Student: The target is a DUF4123 domain-containing protein from Pseudomonas.

Target sequence: MMLPLMSHCDELKAVNPELRLYALVDGLQYQQHRGFPLHSQRGLNMPLLRDTDGEALADAGPWLFDLEQDRGWLGVFEELSQQRPAVVWLLTEKPLNILAQLLQARLDTELPDGQRALLRFYDPRVLSKLQPVLDKEQRHSFFDAAHAWFWLEDGQLKRHGGEHA

Starting minibinder sequence: MRFKLSEEAFARLVEIIIKEYGVTVEEIAKLAVRGSLGNEDEFKETVSDNPKAPPIIFLPPEELDEESKEKQIKSFAKFLEELLKKYE

Modelled complex:
């Protein structure tokens, strides 16, 4: 998985050198894989449910990592993704705080009756189910949070966006 | 601005939940109000190692008494049934 992902990332960066690689990581599955939790580090990562209505789930919920800040996490999350459906990879020119806000706007989803719910797209299995049920307009609105999205589905690397433009 | 699921997209997600979990509309409504939404242990059990990961988890804003919970369950179940019929 790492070689195909990094090859795609390099091709996209060759066209858009300002793109940054991020990992969106399932905190609970990380804990289960490693035996200890993720920890907040200013400038490196953000637990996306902290300071939200989902605060009680923050440690076990989605974590966003800026892999340009510390490439050592790339290998850690690649290993995790091979063992568990726990990582969604994102490319965007936007900085950590801005991408986090865009993702938070999609995590805290409004349902048609006005009720609010956590949309669990940071789990690749959920993302695979979500993509086909959205119509064209909803897919554009949802996936526009990042330039390109990558995740594994049944061992195969899936992609949304990142066309040569 | 908060992402909003369309009625059709939500109906299709509910269909997936029913099919993959083998649950009824009433059972979904019960889970939304009673079961998983803010209890860390139930969250972990619901999502951890579950081969049929739920796409949506409800986030209850506050505690309700039992009578209010029963009313919410009935109201949401009715909403779901009408929604599914609209897009069948």
């Amino acid at each position: 998985m790492m070689l195909p992902l990094m090859s795609h990332c390099d091709e996209l960066k060759a066209v858009n050198p300002e793109l940054r690689l991020y990992a969106l990581v399932d905190g609970l599955q990380y804990q289960q894989h490693r035996g200890f939790p993720l920890h907040s580090q200013r400038g490196l990562n953000m637990p996306l449910l902290r300071d939200t209505d989902g605060e009680a789930l923050a440690d076990a919920g989605p974590w966003l990592f800026d892999l340009e800040q510390d490439r050592g996490w790339l290998g850690v999350f690649e290993e995790l993704s091979q063992q568990r459906p726990a990582v969604v990879w994102l490319l965007t020119e936007k900085p950590l705080n801005i991408l986090a806000q865009l993702l938070q706007a999609r995590l805290d989803t409004e349902l048609p009756d006005g009720q609010r719910a956590l949309l669990r797209f940071y789990d690749p299995r959920v993302l695979s189910k979500l993509q086909p049920v959205l119509d064209k307009e909803q897919r554009h609105s949802f996936f526009d949070a990042a330039h390109a999205w990558f995740w594994l589905e049944d061992g195969q690397l899936k992609r949304h966006g990142g066309e040569h433009a | 601005m908060r992402f909003k699921l369309s009625e059709e997209a939500f109906a299709r997600l509910v269909e997936i939940i029913i099919k993959e979990y083998g649950v009824t509309v009433e059972e979904i409504a019960k889970l939304a109000v009673r079961g998983s939404l803010g209890n860390e242990d139930e969250f972990k059990e619901t999502v951890s190692d579950n081969p049929k990961a739920p796409p949506i988890i409800f986030l209850p804003p506050e505690e309700l008494d039992e009578e209010s919970k029963e009313k919410q369950i009935k109201s949401f179940a009715k909403f779901l049934e009408e929604l599914l019929k609209k897009y069948e």

Tutor: All structures and outcomes here come from computed predictions of the complex, not from measurements.

Student: What does D49→L do in the binder's third helix?

Tutor: It is predicted to be harmless, with no gain, so the starting design remains the current lead. D49 forms a salt bridge with target R84, whereas leucine rests against that arginine. Packing may compensate for the lost charge pair.

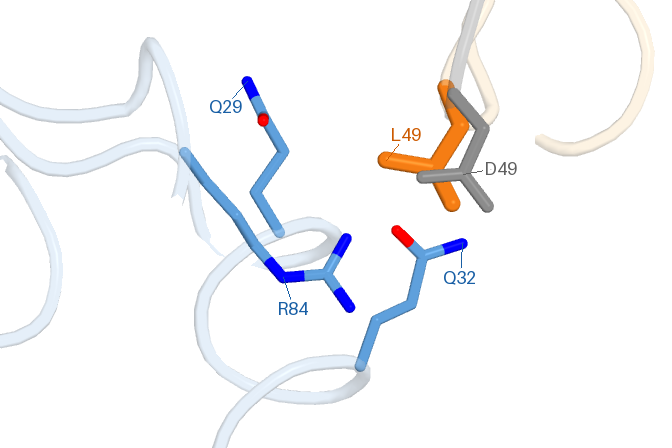
D49→L is shown with the old side chain in gray, the new in orange, and target Q29, Q32 and R84 in blue. Only one of the repeated predictions is pictured each time, with dashes for its possible hydrogen bonds; the description keeps to bonds found in a majority of the models.

Student: What about F10→L in the first helix, together with R34→K in the second?

Tutor: This candidate ranks higher and becomes the current lead. The smaller leucine keeps contact with target P112 but loses target L111, while binder L13 and Y21 gain contacts with target K129. Position 34 has no lasting target contact before or after. Neither edit can be credited alone.

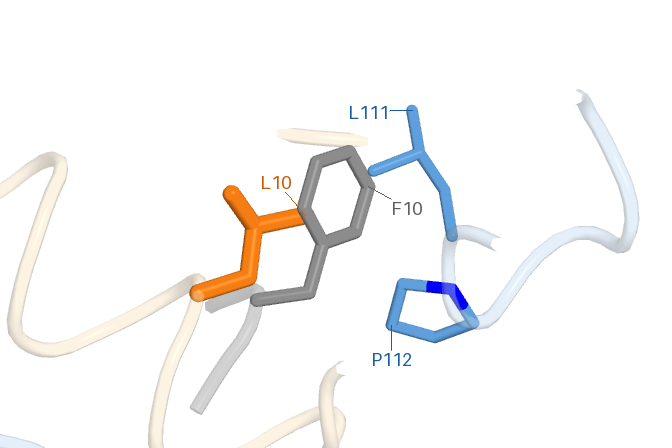
F10→L is shown beside target L111 and P112.

Student: And Q72→R in the fourth helix?

Tutor: Predicted affinity is higher, and the edit is carried forward. Glutamine only grazes target Q115, while arginine hydrogen-bonds to it, plausibly thanks to its longer reach. On the binder's strand, I56 and I57 also gain packing against target A117, L118 and L119, though I57 loses target R120.

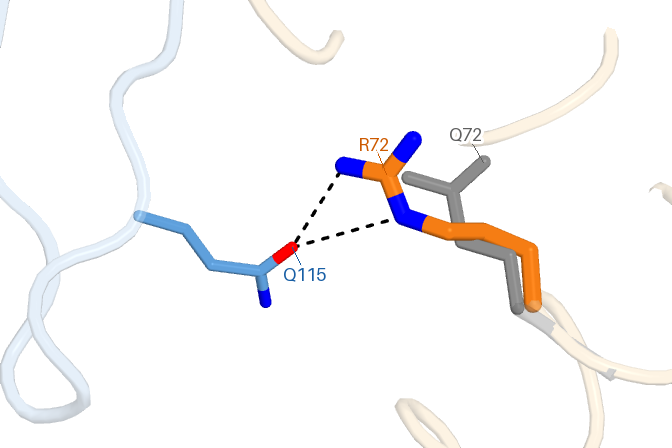
Q72→R is shown with target Q115.

Student: How does F58→R fare on that strand?

Tutor: It is predicted to be harmful and is dropped. Phenylalanine lies against target Q115. Arginine keeps that contact, adding a hydrogen bond to it and a salt bridge to target D113. However, binder I17, I56 and P61 lose packing, which may outweigh the new polar bonds.

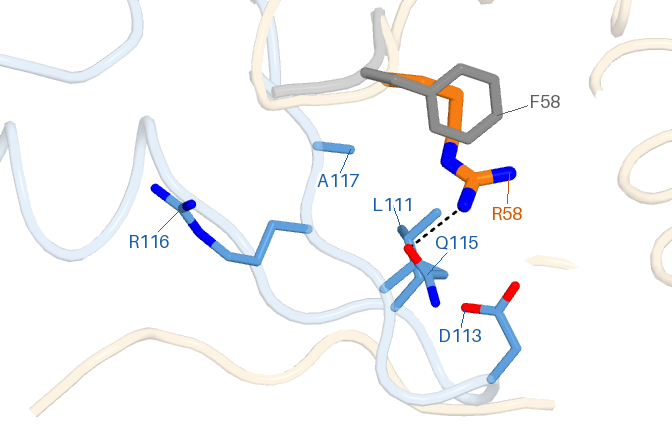
F58→R is shown among target L111, D113, Q115, R116 and A117.

Student: What if I16→W in the first helix comes with P55→Q, just before the strand?

Tutor: That candidate is less likely to bind, by the model, so neither edit stays. Position 16 still touches target K129, but binder E20 loses its salt bridge to that lysine. Position 55 stays against target V126 but loses its backbone hydrogen bond with target R120. Tryptophan's bulk or the loss of proline's rigidity could be responsible.

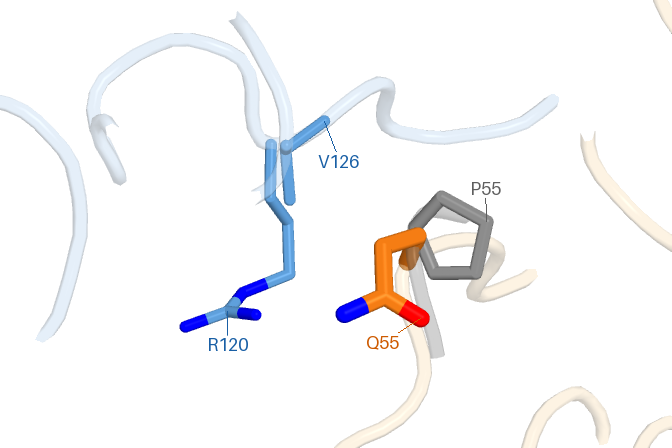
P55→Q is shown near target R120 and V126.

Student: What about L5→M in the binder's opening loop?

Tutor: It ranks about the same, and the current lead stands. Both residues make a backbone hydrogen bond with target E110, which needs no side-chain atoms. Methionine also reaches target L119, without evident benefit.

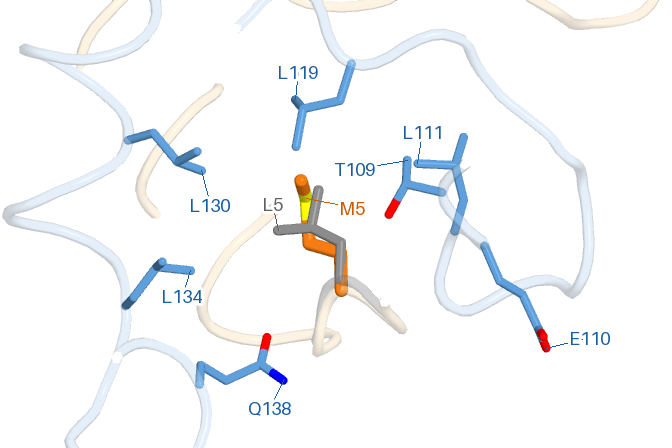
L5→M is shown with nearby target residues, including E110, L111 and L119.

Student: And F43→M in the third helix, with I57→A on the strand?

Tutor: Predicted affinity is lower, so both are set aside. Methionine keeps the ring's contacts with target L57 and A60 and adds target L28. Alanine preserves the backbone bond with target L118 but loses isoleucine's packing against it. Either change in hydrophobic shape might be costly, and this candidate cannot separate them.

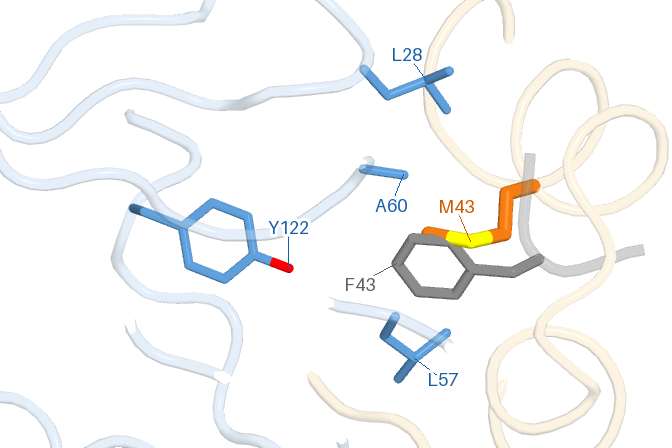
F43→M is shown among target L28, L57, A60 and Y122.

Student: What does D49→E do in the third helix?

Tutor: Predicted affinity is essentially unchanged, and D49 stays. Glutamate keeps the negative charge but loses the salt bridge with target R84 and finds no stable partner. Together with the leucine result, this suggests the bridge contributes little.

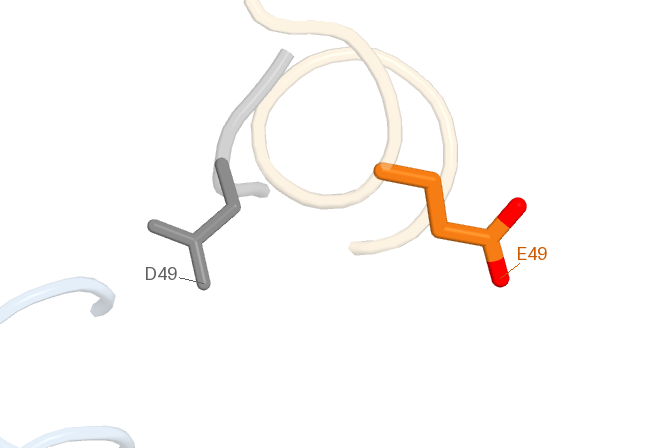
D49→E is shown with the old binder laid onto the new pose and no target residue close enough to draw.

Student: How about Y21→R in the first helix, paired with P55→R in the loop?

Tutor: The pair ranks lower and is discarded. Y21 lies against target K129 and hydrogen-bonds to it. Arginine does neither, perhaps because the positive charges repel. At position 55, a hydrogen bond to target R120 remains, but contact with target V126 goes, as does binder P54's bond to target R120. Either edit could account for the decline.

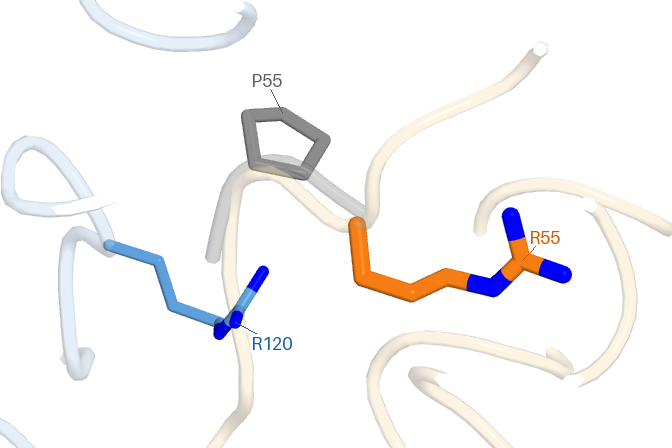
P55→R is shown near target R120, with the old binder laid onto the new pose.

Student: And R2→N in the opening loop?

Tutor: It is predicted to be harmless, leaving the current lead in place. Arginine forms a salt bridge with target D108 and touches target T109, E110 and R116. Asparagine keeps only a hydrogen bond to the backbone of target D108. Removing a positive charge beside target R116 may offset the losses.

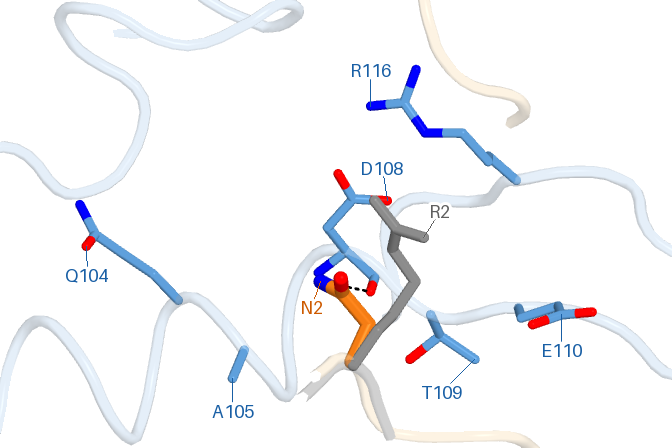
R2→N is shown with nearby target residues, including D108, T109, E110 and R116.

Student: What happens with F76→L in the fourth helix?

Tutor: By the model, this candidate is less likely to bind, so F76 stays. The ring reaches target L111, while leucine has no lasting contact. Binder I56 and I57 also lose packing, and R72 loses its bond to target Q115, suggesting that the ring supports the surrounding interface.

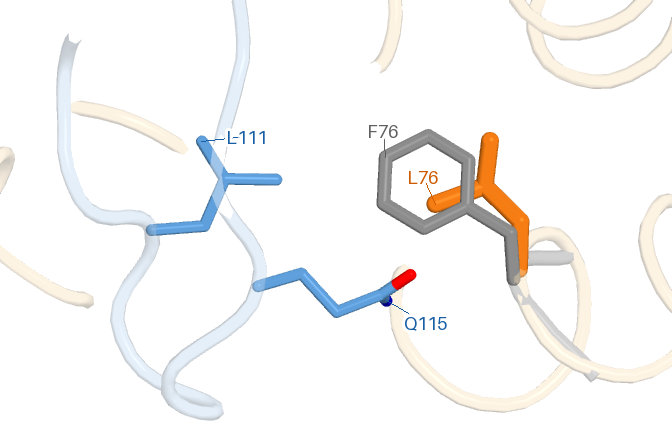
F76→L is shown beside target L111 and Q115.

Student: What about F43→M by itself?

Tutor: It is predicted to be harmful and is not kept. Here methionine touches target L57 but loses target A60, and binder P55 and R72 lose contacts too. A broad, rigid ring seems to suit this hydrophobic patch better than a flexible chain. This edit could explain the earlier pair's result, leaving the effect of I57→A unresolved.

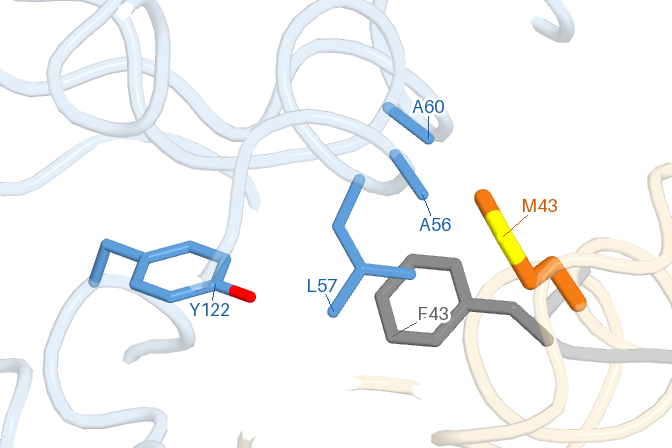
F43→M is shown among target A56, L57, A60 and Y122.

Student: How does R12→L do in the first helix?

Tutor: It ranks about level with the current lead, which stays. Both side chains rest against target V133, so arginine's carbon stem probably supplies the same kind of nonpolar contact as leucine.

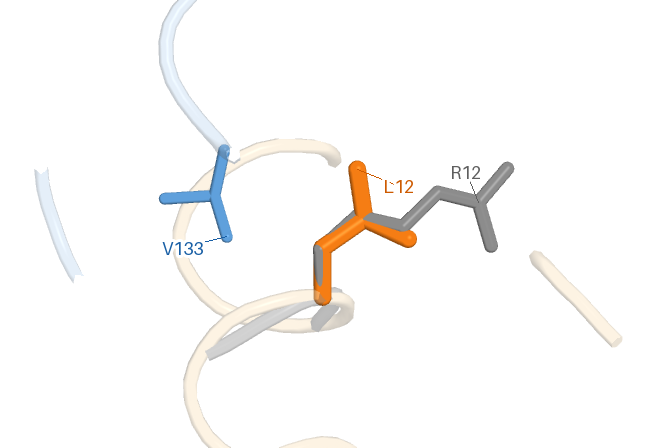
R12→L is shown with target V133.

Student: And F58→W on the strand?

Tutor: Predicted affinity is lower, so phenylalanine remains. Tryptophan loses the packing against target Q115 and only brushes target R116 and A117. As with arginine here, binder I56 loses target A117 and binder I17 loses target K129. Both replacements may disturb how the binder sits.

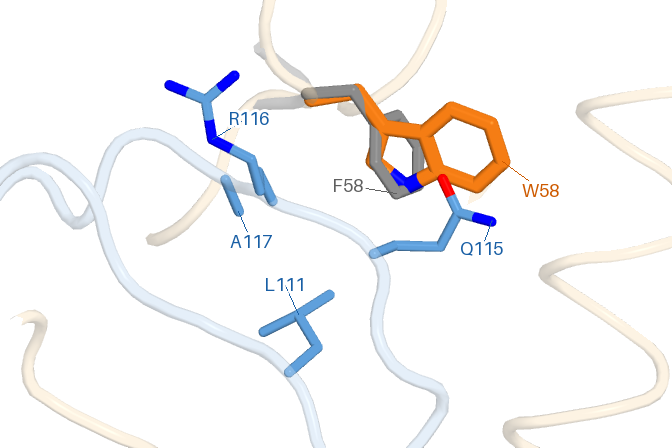
F58→W is shown among target L111, Q115, R116 and A117.

Student: What does V47→Y do in the third helix?

Tutor: The candidate ranks lower and is dropped. Valine sits against target R120, whereas tyrosine gives that up and merely skims target L28. The large ring may not fit where the compact side chain does.

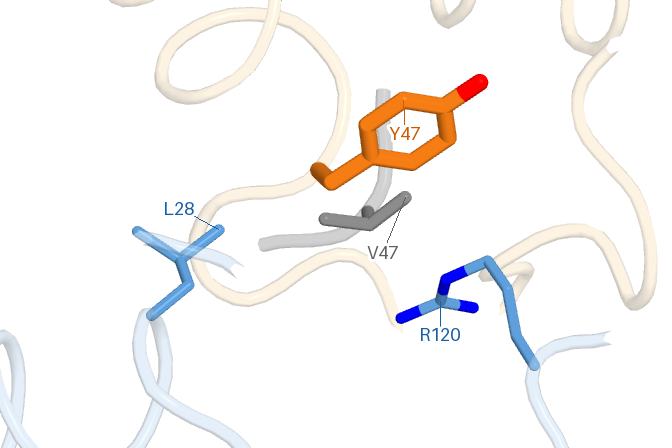
V47→Y is shown near target L28 and R120.

Student: What about P54→A in the loop before the strand?

Tutor: It is predicted to be helpful, and this candidate becomes the current lead. Both residues hydrogen-bond to target R120 through their backbone, so the local contacts do not explain the gain. Elsewhere, binder F43 gains target L118 and binder K44 gains target A60, while F3, I17 and D49 on the binder lose contacts. A less constrained loop may let the binder settle differently.

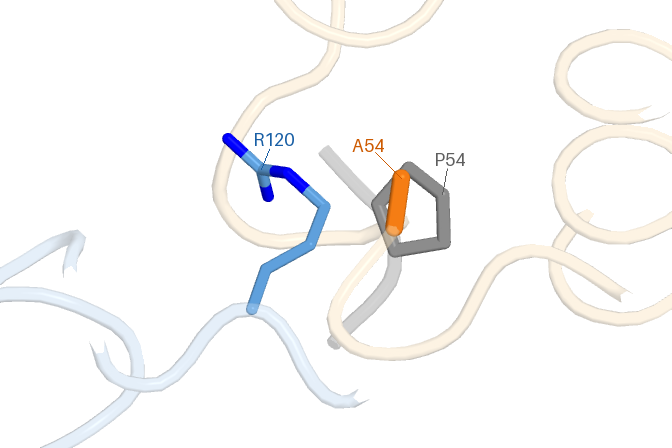
P54→A is shown with target R120.

Student: And A9→E in the first helix?

Tutor: Predicted affinity is about the same, so A9 stays. Alanine touches target V133. Glutamate instead lies against target L134 and Q138, hydrogen-bonding to the latter and to the backbone of target D135. It also brings a negative charge near that aspartate, and binder S6 loses its hold on target Q138, so gains and losses may cancel.

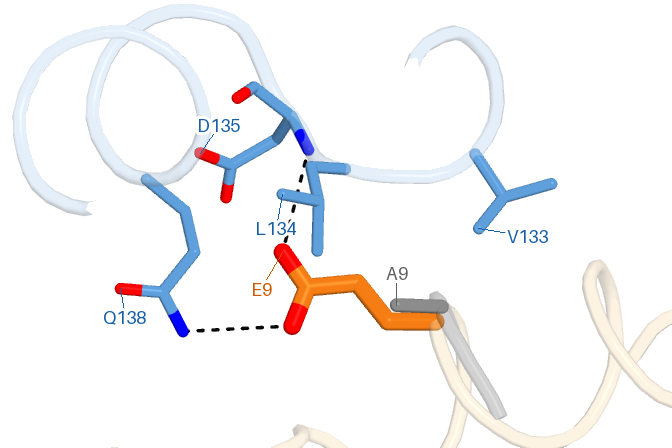
A9→E is shown among target V133, L134, D135 and Q138.

Student: Which design is best overall?

Tutor: The one carrying F10→L, R34→K, Q72→R and P54→A. It ranks far higher than the start, and its interface is predicted with confidence.

Its sequence: MRFKLSEEALARLVEIIIKEYGVTVEEIAKLAVKGSLGNEDEFKETVSDNPKAAPIIFLPPEELDEESKEKRIKSFAKFLEELLKKYE

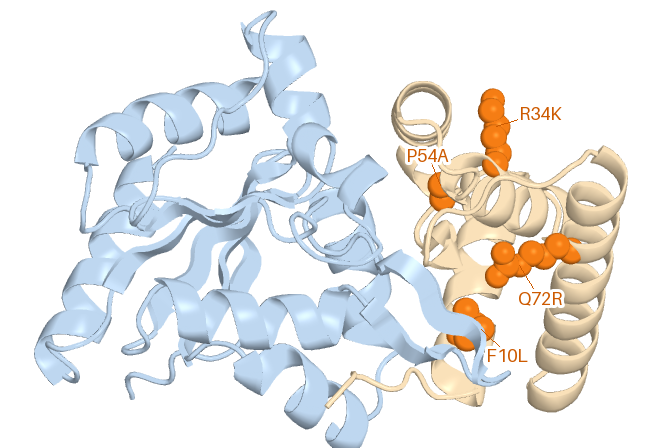
The final complex is shown with the target in pale blue, the binder in pale orange, and side chains that differ from the start as orange spheres.

Student: So what does this target want from a binder?

Tutor: The predictions favor backbone pairing supported by well-fitted hydrophobic side chains. Binder F3 and L5 pair with target E110, while binder P55, I57 and L59 pair with target R120, L118 and R116, respectively. Around these, phenylalanine is preferred at binder position 43 against target L57 and A60, at 58 against target Q115, and at 76 against target L111. The predictions also favor compact valine at 47, a long hydrogen-bond donor such as arginine at 72, and alanine over proline at 54. Binder L10 and K34 are supported only as a pair, and positions 2, 5, 9, 12 and 49 tolerate the replacements tried.

They argue against giving up the rings at binder positions 43 and 76, enlarging 47, or placing arginine or tryptophan at 58. Keeping binder I16, Y21, P55 and I57 is prudent, though that evidence comes only from paired edits. An added salt bridge or hydrogen bond need not raise predicted affinity when existing contacts are lost along the way.